# Antibody Fv variants against a Streptomyces LuxR family transcriptional regulator

Target, the LuxR family regulator: MTAPALPGPSPHGGGPAPYLTDTQTLVLHRFAEGHTCRQIARELGVSEVTVRGYSQRLQGALGAETIAHAVHLAHQLGMLNDLPRSVRRGLSPELVEVLRLVAAGMPDSRIAQVLDRPVYTVSDQVKRLRQRLGARDRSHAAVLGMAAGLVRPQDIDAA

Starting Fv, numbered sequentially along each chain: VH: QVQLVQSGAEVKKPGASVKVSCKASGYTFTDSVIEWVRQAPRQGLEWMGEIFPDDGDNRLNQKFKDRVTMTRDTSTSTVYMELSSLRSEDTAVYYCARGRGSIPFYYWGQGTLVTVSS VL: DIVMTQTPLSLSVTPGQPASISCRSSQSLLRDEGITILYWYLHKPGQPPQLLIYEASNRVSGVPDRFSGSGSGTDFTLKISRVEAEDVGVYYCMQGRQQPPTFGGGTKVEIK

Structure prediction before any mutation:
């Protein structure tokens, strides 16, 4: 599997946006695509220790405590716009499908009927998508999905 | 109409593995989750897990997570459940099942008896 | 996991007489949208289980009206108003509120 996009450009004009080196930007994009330190190390021709160093520095630049947190913040800042939005959040197409129905205001039992899945299956999927988005509840998940561009205007109008 | 046809009965020794098949027909195979449930003699029904046939993703009961593998072959519309490191308490009838809408376990396979004895 | 407790473990019933089976869950099976995710299955020897009641009180099409389900929250009952020979088997309640779905221990119904 190859990454579909090159690293996005650094923020223009030297403004207040977080500054990442070109290498840090590349590493951030590879983590956002779900690659491990080992995979990134192999691609860059460097050691895993070196990649962990890049990871630590980009976390510092973004004010993040984990690489997952850094990827989340990078999405919010628009630093990962070259990637498909579902990839940027680590949501599978099936979880995005559920998220869109949640955003339309459907309860789990209705989503279960629409998608031909048991209620407990949908409930688990909602729990997983909330965890991936960092959402406190269903309303927060819908808001975060809209902010991330994963929920389309027509998904909301269907509600 | 909707049919789930399972492979035949198996007799296994402790420590072996068994792989039970479930061939689906009468609907679009990738549209529905397939679930696995077992029933031991004198014991209740127990959910083992489920598989999404479209991408092969699955969710397993934690009780079996280390011993169960669920797979599918879309070209034959067949799902598989493999249970490894068999013990005598794994003697049971194993069912595949499919829901209808939000209702689970609406359509059932005929069951596959797996007997584990020395 | 939600624990499902059924009582009694077995019933011997004179044909034509009523039967009642109790099911209790360790947590409420009510969802915020007002639906109670409780199912009743009958398992006859040599056959796969068959669904009788969904969402606590709804009969599946084709299930005789002598079967009725009731209850809410954590306490549920399946009633058979007049037991017939074809009703023999093991009855299970099941919660579908959350994964993993869990079954009660079963109630064996026999004709005496």
């Amino acid at each position: 599997m190859t990454a579909p996009a090159l690293p996005g450009p650094s923020p223009h004009g030297g403004g207040p946006a977080p500054y990442l080196t070109d290498t840090q930007t590349l590493v951030l994009h590879r983590f956002a695509e779900g690659h491990t330190c080992r995979q990134i190390a192999r691609e860059l021709g460097v050691s895993e220790v070196t990649v962990r160093g890049y990871s630590q520095r980009l976390q510092g630049a973004l004010g993040a405590e984990t690489i997952a947190h850094a990827v989340h913040l990078a999405h919010q800042l628009g630093m990962l716009n070259d990637l498909p939005r579902s990839v940027r959040r680590g949501l599978s197409p099936e979880l995005v499908e559920v998220l869109r129905l949640v955003a339309a205001g459907m309860p789990d039992s209705r989503i279960a009927q629409v998608l031909d899945r048991p209620v407990y299956t949908v409930s688990d999927q909602v729990k997983r998508l909330r965890q991936r988005l960092g959402a406190r509840d269903r309303s927060h998940a819908a808001v975060l999905g809209m902010a991330a561009g994963l929920v389309r205007p027509q998904d909301i109008d269907a509600a | 109409q909707v049919q789930l046809v399972q492979s035949g009965a198996e007799v296994k020794k402790p420590g072996a593995s068994v792989k039970v098949s479930c061939k689906a027909s009468g609907y679009t195979f990738t549209d529905s989750v397939i679930e696995w449930v077992r029933q031991a003699p004198r014991q209740g029904l127990e959910w083992m897990g489920e598989i999404f046939p479209d991408d092969g993703d699955n969710r397993l009961n934690q009780k079996f997570k280390d011993r169960v593998t669920m797979t599918r072959d879309t070209s034959t519309s067949t799902v598989y459940m493999e249970l490894s490191s068999l013990r005598s308490e794994d003697t049971a009838v194993y069912y595949c099942a499919r829901g209808r809408g939000s209702i689970p376990f609406y359509y059932w396979g005929q069951g596959t008896l797996v007997t584990v004895s020395s | 996991d939600i624990v499902m407790t059924q009582t009694p473990l077995s019933l011997s019933v004179t044909p034509g007489q009523p039967a009642s089976i109790s099911c209790r869950s360790s947590q409420s099976l009510l969802r915020d949208e007002g639906i109670t995710i409780l199912y009743w299955y009958l398992h006859k020897p040599g056959q796969p289980p068959q669904l009788l009641i969904y969402e606590a009180s709804n009969r599946v099409s084709g299930v005789p009206d002598r079967f009725s389900g009731s209850g809410s929250g954590t306490d549920f009952t399946l009633k058979i108003s007049r037991v017939e020979a074809e009703d023999v088997g093991v009855y299970y309640c099941m919660q579908g509120r959350q994964q993993p779905p869990t079954f009660g221990g079963g109630t064996k119904v026999e004709i005496k």

All structures and outcomes described here were computed, and none was measured.

## Round 1. Light-chain Q99K

When the binder took on light-chain Q99K, its predicted engagement with the target was enhanced, and the variant became the running best. In CDR-L3, lysine kept the glutamine's packing against target Y120 and D124 and added a salt bridge to D124. Heavy-chain R59 lost its own bridge to that aspartate, suggesting that lysine was the better-placed partner.

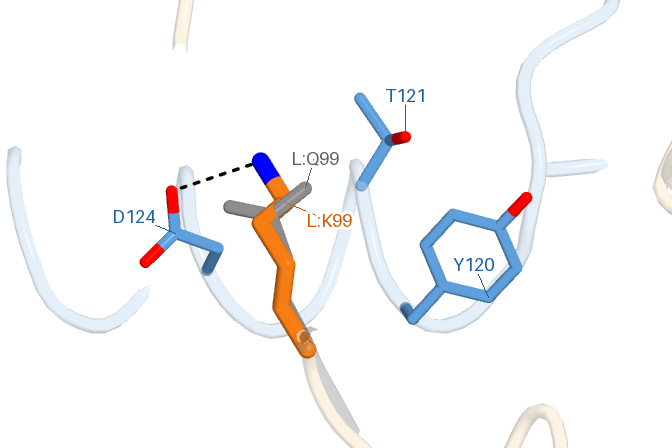
Light-chain Q99K near target Y120, T121 and D124 (blue), with the old side chain gray, the new one orange and the old binder overlaid on the new pose. Only one of the repeated predictions is pictured each time, with dashes for its possible hydrogen bonds; the text counts only contacts that most of the models share.

## Round 2. Heavy-chain G101H

Heavy-chain G101H merited a look because it impaired predicted binding. This CDR-H3 glycine had made backbone hydrogen bonds to target D116 and R117, and histidine kept only the first. A side chain probably hindered the close approach of the two backbones.

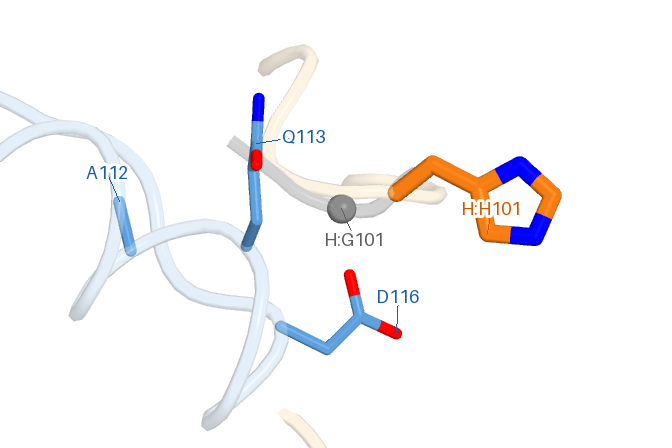
Heavy-chain G101H near target A112, Q113 and D116.

## Round 3. Light-chain I35L

What light-chain I35L produced was essentially unaltered predicted binding, and it was not kept. Both isomers only grazed target S109 from CDR-L1, so their branching apparently mattered little.

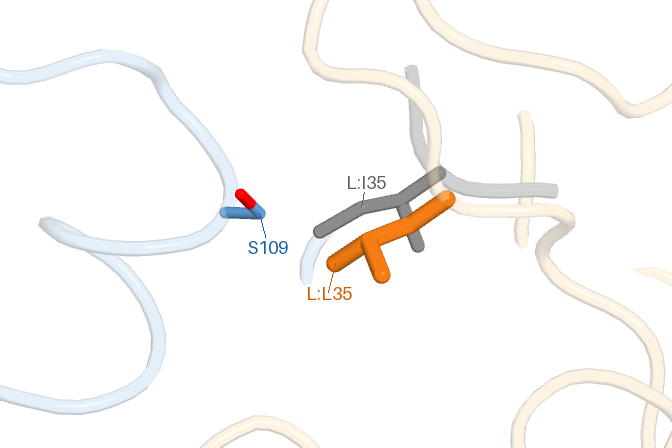
Light-chain I35L beside target S109.

## Round 4. Light-chain K99H

Versus the running best, light-chain K99H was predicted to bind worse. Histidine still lay against target Y120 and D124, but the salt bridge to D124 reverted to heavy-chain R59. Since histidine is mostly uncharged, this supported a preference for positive charge here.

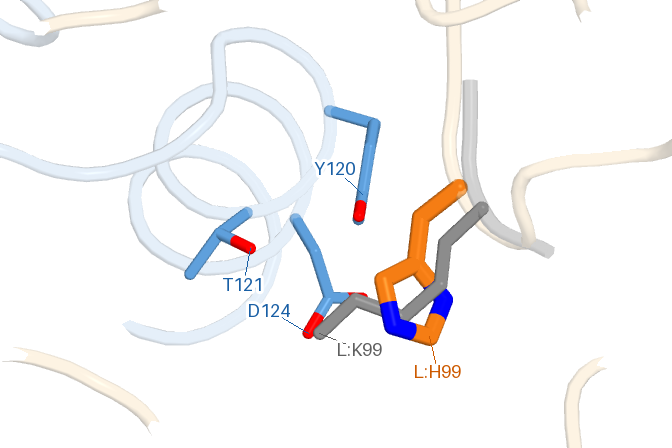
Light-chain K99H near target Y120, T121 and D124.

## Round 5. Heavy-chain R98G

The heavy-chain R98G variant, built from the running best, was predicted to be much the weaker binder. The CDR-H3 arginine had formed a salt bridge with target D116, whereas glycine made no lasting contact. Losing that charge pair, and perhaps loosening the loop, likely explained the drop.

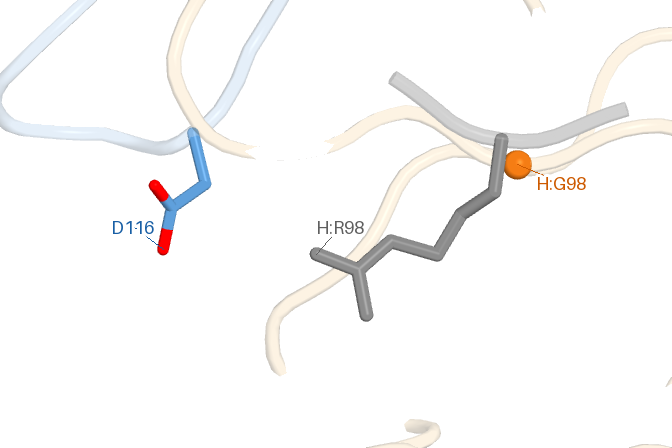
Heavy-chain R98G beside target D116.

## Round 6. Heavy-chain S102F

In the presence of heavy-chain S102F, modelled binding appeared greatly diminished. The CDR-H3 serine had rested against target A112, its backbone hydrogen-bonded to Q113. The variant could not be placed reliably, so crowding by the rigid ring remained a conjecture.

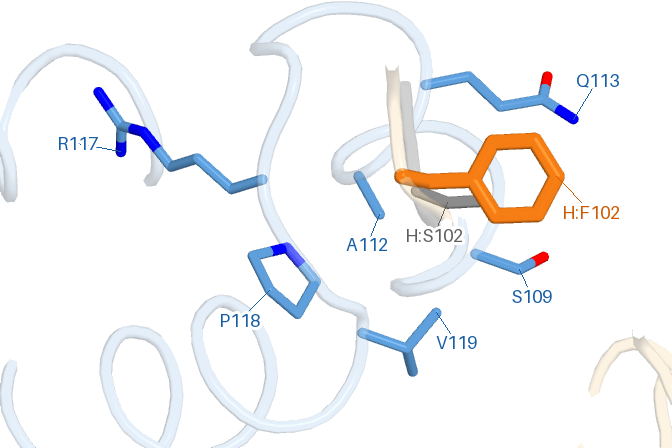
Heavy-chain S102F near target S109, A112, Q113 and V119.

## Round 7. Heavy-chain P104V

When the binder took on heavy-chain P104V, its predicted engagement was severely impaired. Proline had nestled against target P118 and Y120, and valine yielded no trustworthy complex. The proline ring may have both supplied packing and held CDR-H3 in shape.

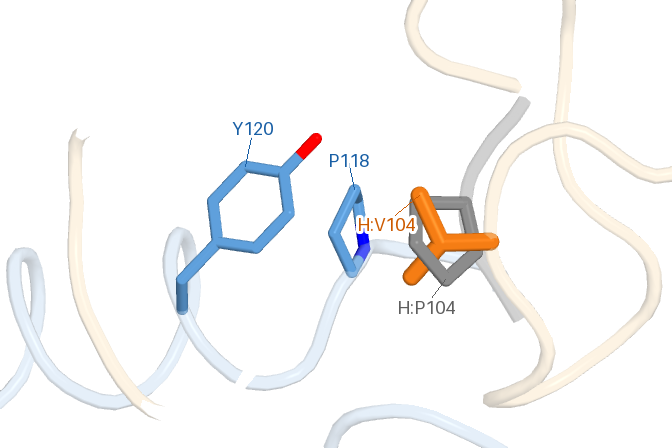
Heavy-chain P104V near target P118 and Y120.

## Round 8. Heavy-chain F52Y

Heavy-chain F52Y was of interest because it sharply impaired predicted binding. The CDR-H2 phenylalanine had contacted target E94, R117 and T121. Tyrosine gained a hydrogen bond to target R128 but lost R117, while heavy-chain E50 stopped packing against T121. Accommodating the hydroxyl may have displaced the ring in this background.

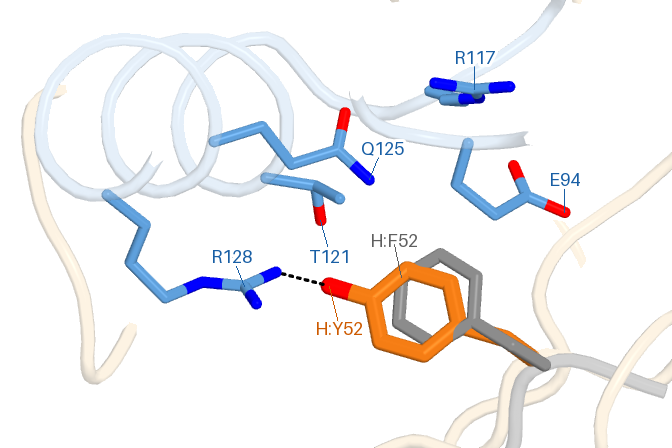
Heavy-chain F52Y near target E94, R117, T121 and R128.

## Round 9. Heavy-chain F52D

What heavy-chain F52D produced was weaker predicted binding. Aspartate gave up the ring's packing and put a negative charge near target E94, both plausibly costly. The contacts did not explain why tyrosine had fared worse still.

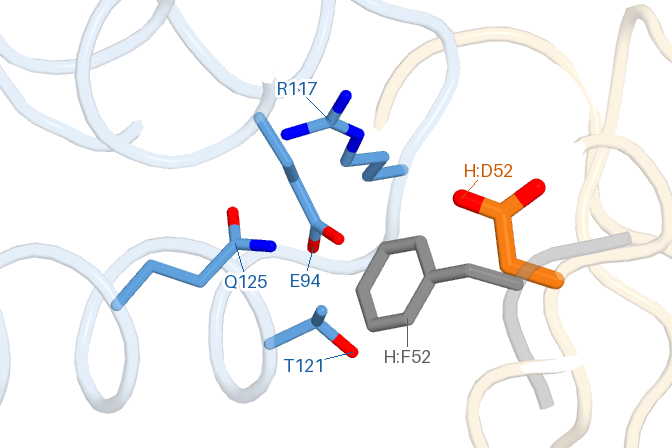
Heavy-chain F52D near target E94, R117, T121 and Q125.

## Round 10. Heavy-chain S102M

Versus the running best, heavy-chain S102M was predicted to bind about equally well and was not kept. Methionine retained serine's contacts and also reached target S109 and V119, without evident benefit. Its flexibility may have let it fit where phenylalanine had fared poorly.

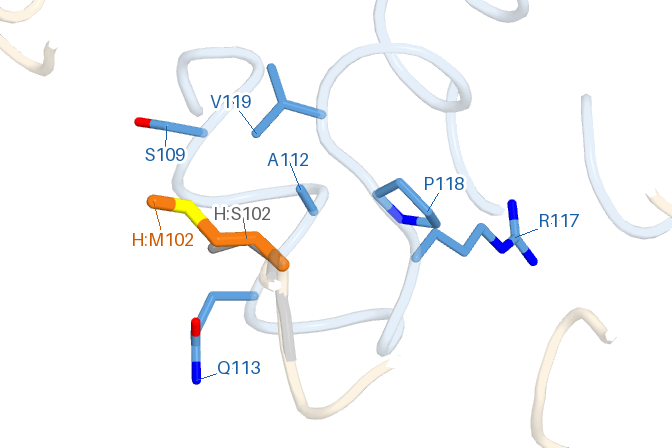
Heavy-chain S102M near target S109, A112, Q113 and V119.

## Round 11. Heavy-chain E35V

Built from the running best, the heavy-chain E35V variant was a far weaker predicted binder. The CDR-H1 glutamate had packed against target Y120 and hydrogen-bonded to it. Short, branched valine probably could not fill that space, although no dependable structure emerged to show this.

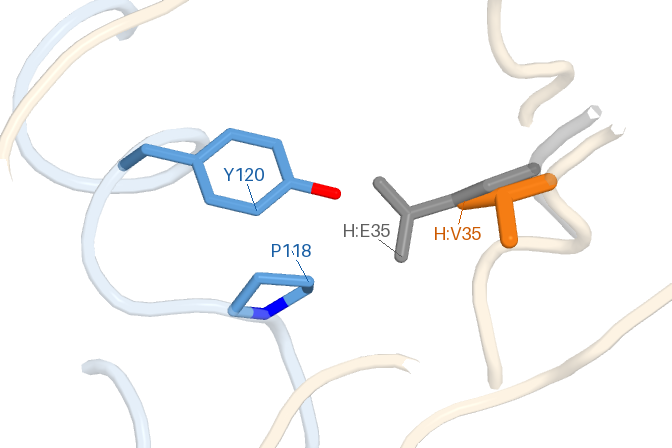
Heavy-chain E35V near target P118 and Y120.

## Round 12. Heavy-chain D54R

In the presence of heavy-chain D54R, modelled binding appeared enhanced, and the variant became the running best. The CDR-H2 aspartate had made no persistent contact. Arginine formed salt bridges with target E94 and E97, despite lying near the positive R117. Either the new bridges or the removal of an acid from this acidic neighbourhood could have helped.

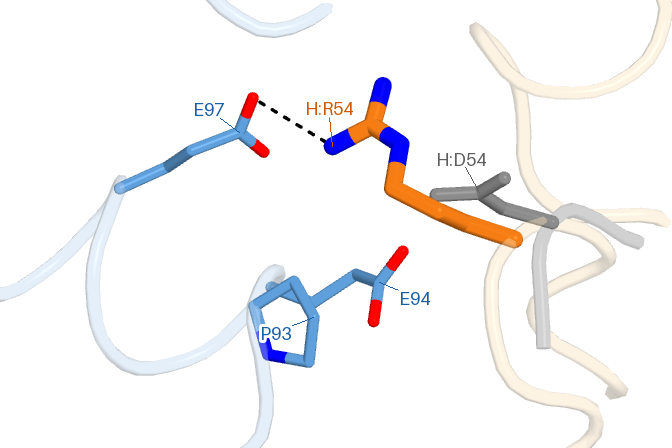
Heavy-chain D54R near target P93, E94 and E97.

## Round 13. Heavy-chain F52Y and S102R

When the binder took on heavy-chain F52Y and S102R, its predicted engagement was preserved, and the pair was not kept. Tyrosine exchanged packing against target Q125 for a hydrogen bond to it, while arginine added contacts with target S109 and V119. The earlier cost of tyrosine was not apparent, but compensation by heavy-chain R102 could not be separated from an effect of the inherited R54.

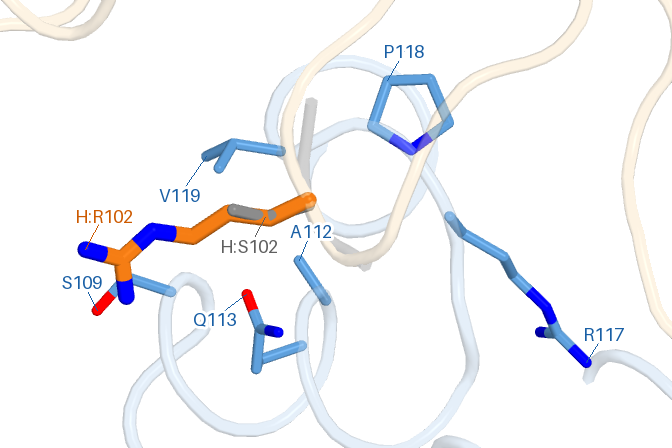
Heavy-chain S102R near target S109, A112, Q113 and V119.

## Round 14. Heavy-chain S102R and light-chain R31K

Heavy-chain S102R with light-chain R31K merited a look because the pair improved predicted binding, and both entered the running best. Arginine extended serine's packing to target S109, Q113 and V119 and hydrogen-bonded to the S109 backbone. The CDR-L1 lysine kept its predecessor's contacts with target D108, V119 and S123, including the D108 salt bridge.

Nearby, light-chain D32 engaged target P107 and the D108 backbone despite the neighbouring like charge, while light-chain E33 released target S109. This suggested a shift in CDR-L1, but neither edit was tested alone, so neither could be credited.

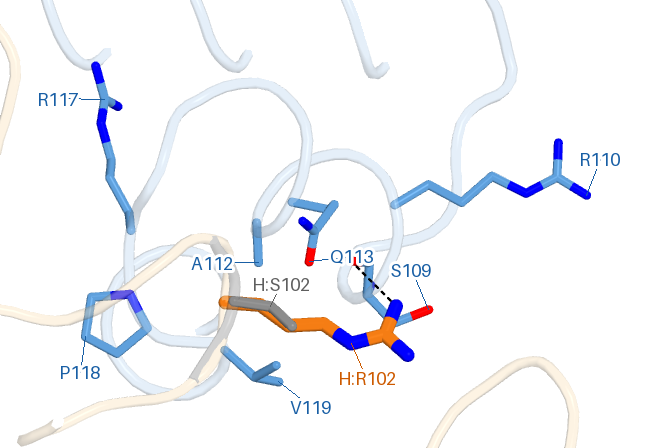
Heavy-chain S102R near target S109, A112, Q113 and V119, with the old binder overlaid on the new pose.

## Round 15. Heavy-chain F52R and R100W

What heavy-chain F52R and R100W produced together was weaker predicted binding. Arginine at 52 only brushed target E94, forfeiting the ring's packing, and heavy-chain R54 lost its bridge to target E97. In CDR-H3, position 100 scarcely reached target D116 with either residue. The contacts pointed toward F52R, although the edits were not separated.

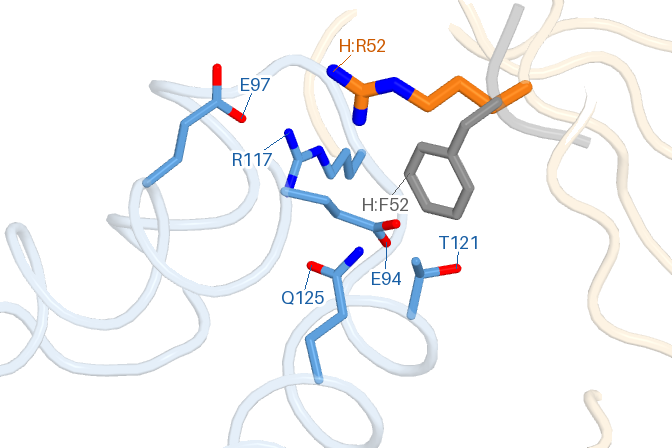
Heavy-chain F52R near target E94, E97, R117 and T121.

## Round 16. Heavy-chain E35M

Versus the running best, heavy-chain E35M was predicted to bind about as well and was not kept. Methionine contacted target P118 instead of Y120, while heavy-chain W47 and E50 took over hydrogen bonding to Y120. Set against valine, this suggested that reach mattered more than charge.

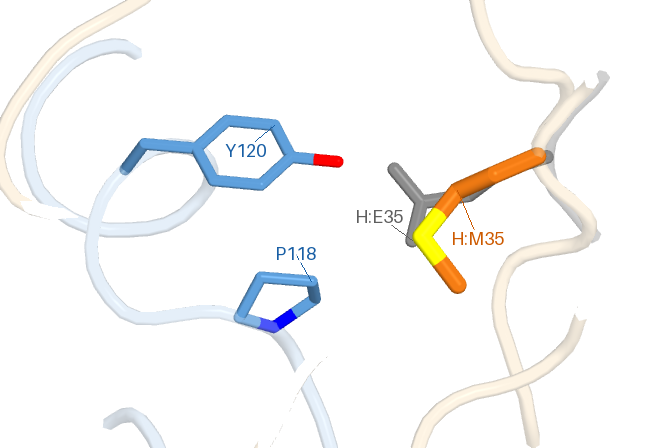
Heavy-chain E35M near target P118 and Y120.

## Round 17. Heavy-chain R54N

The heavy-chain R54N variant, built from the running best, was predicted to be neither stronger nor weaker and was not kept. Asparagine lost the bridges to target E94 and E97 but also escaped the like charge of R117. The gain in round 12 may therefore have come largely from removing aspartate.

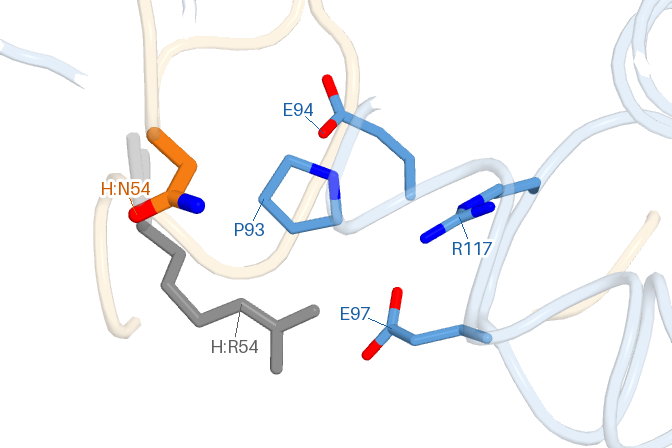
Heavy-chain R54N near target P93, E94, E97 and R117.

## Overall best design

The round 14 variant was the overall best, with a confidently modelled interface and far better predicted binding than the start. It carried heavy-chain D54R and S102R and light-chain R31K and Q99K.

Final Fv: VH: QVQLVQSGAEVKKPGASVKVSCKASGYTFTDSVIEWVRQAPRQGLEWMGEIFPRDGDNRLNQKFKDRVTMTRDTSTSTVYMELSSLRSEDTAVYYCARGRGRIPFYYWGQGTLVTVSS VL: DIVMTQTPLSLSVTPGQPASISCRSSQSLLKDEGITILYWYLHKPGQPPQLLIYEASNRVSGVPDRFSGSGSGTDFTLKISRVEAEDVGVYYCMQGRQKPPTFGGGTKVEIK

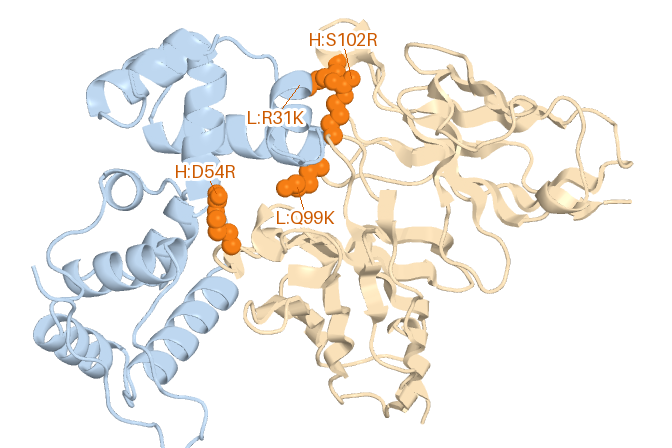
The final complex, with the target pale blue, the binder pale orange and side chains that differ from the start as orange spheres.

## What the predictions favored

Around the target's D116 to Y120 segment, the predictions favored heavy-chain R98 for its salt bridge, G101 for backbone pairing and P104 for packing. Heavy-chain position 35 suited a long side chain, glutamate or methionine, over valine. Heavy-chain position 102 accepted serine or a long, flexible residue but not phenylalanine, and arginine did best there alongside light-chain K31.

Toward the target's acidic residues, the favored design placed light-chain lysines at 99 and 31, opposite D124 and D108. Near target E94, the predictions favored phenylalanine at heavy-chain position 52 and arginine or neutral asparagine at 54. They tolerated tyrosine at 52 only in combination with other edits, and disfavored aspartate at either position.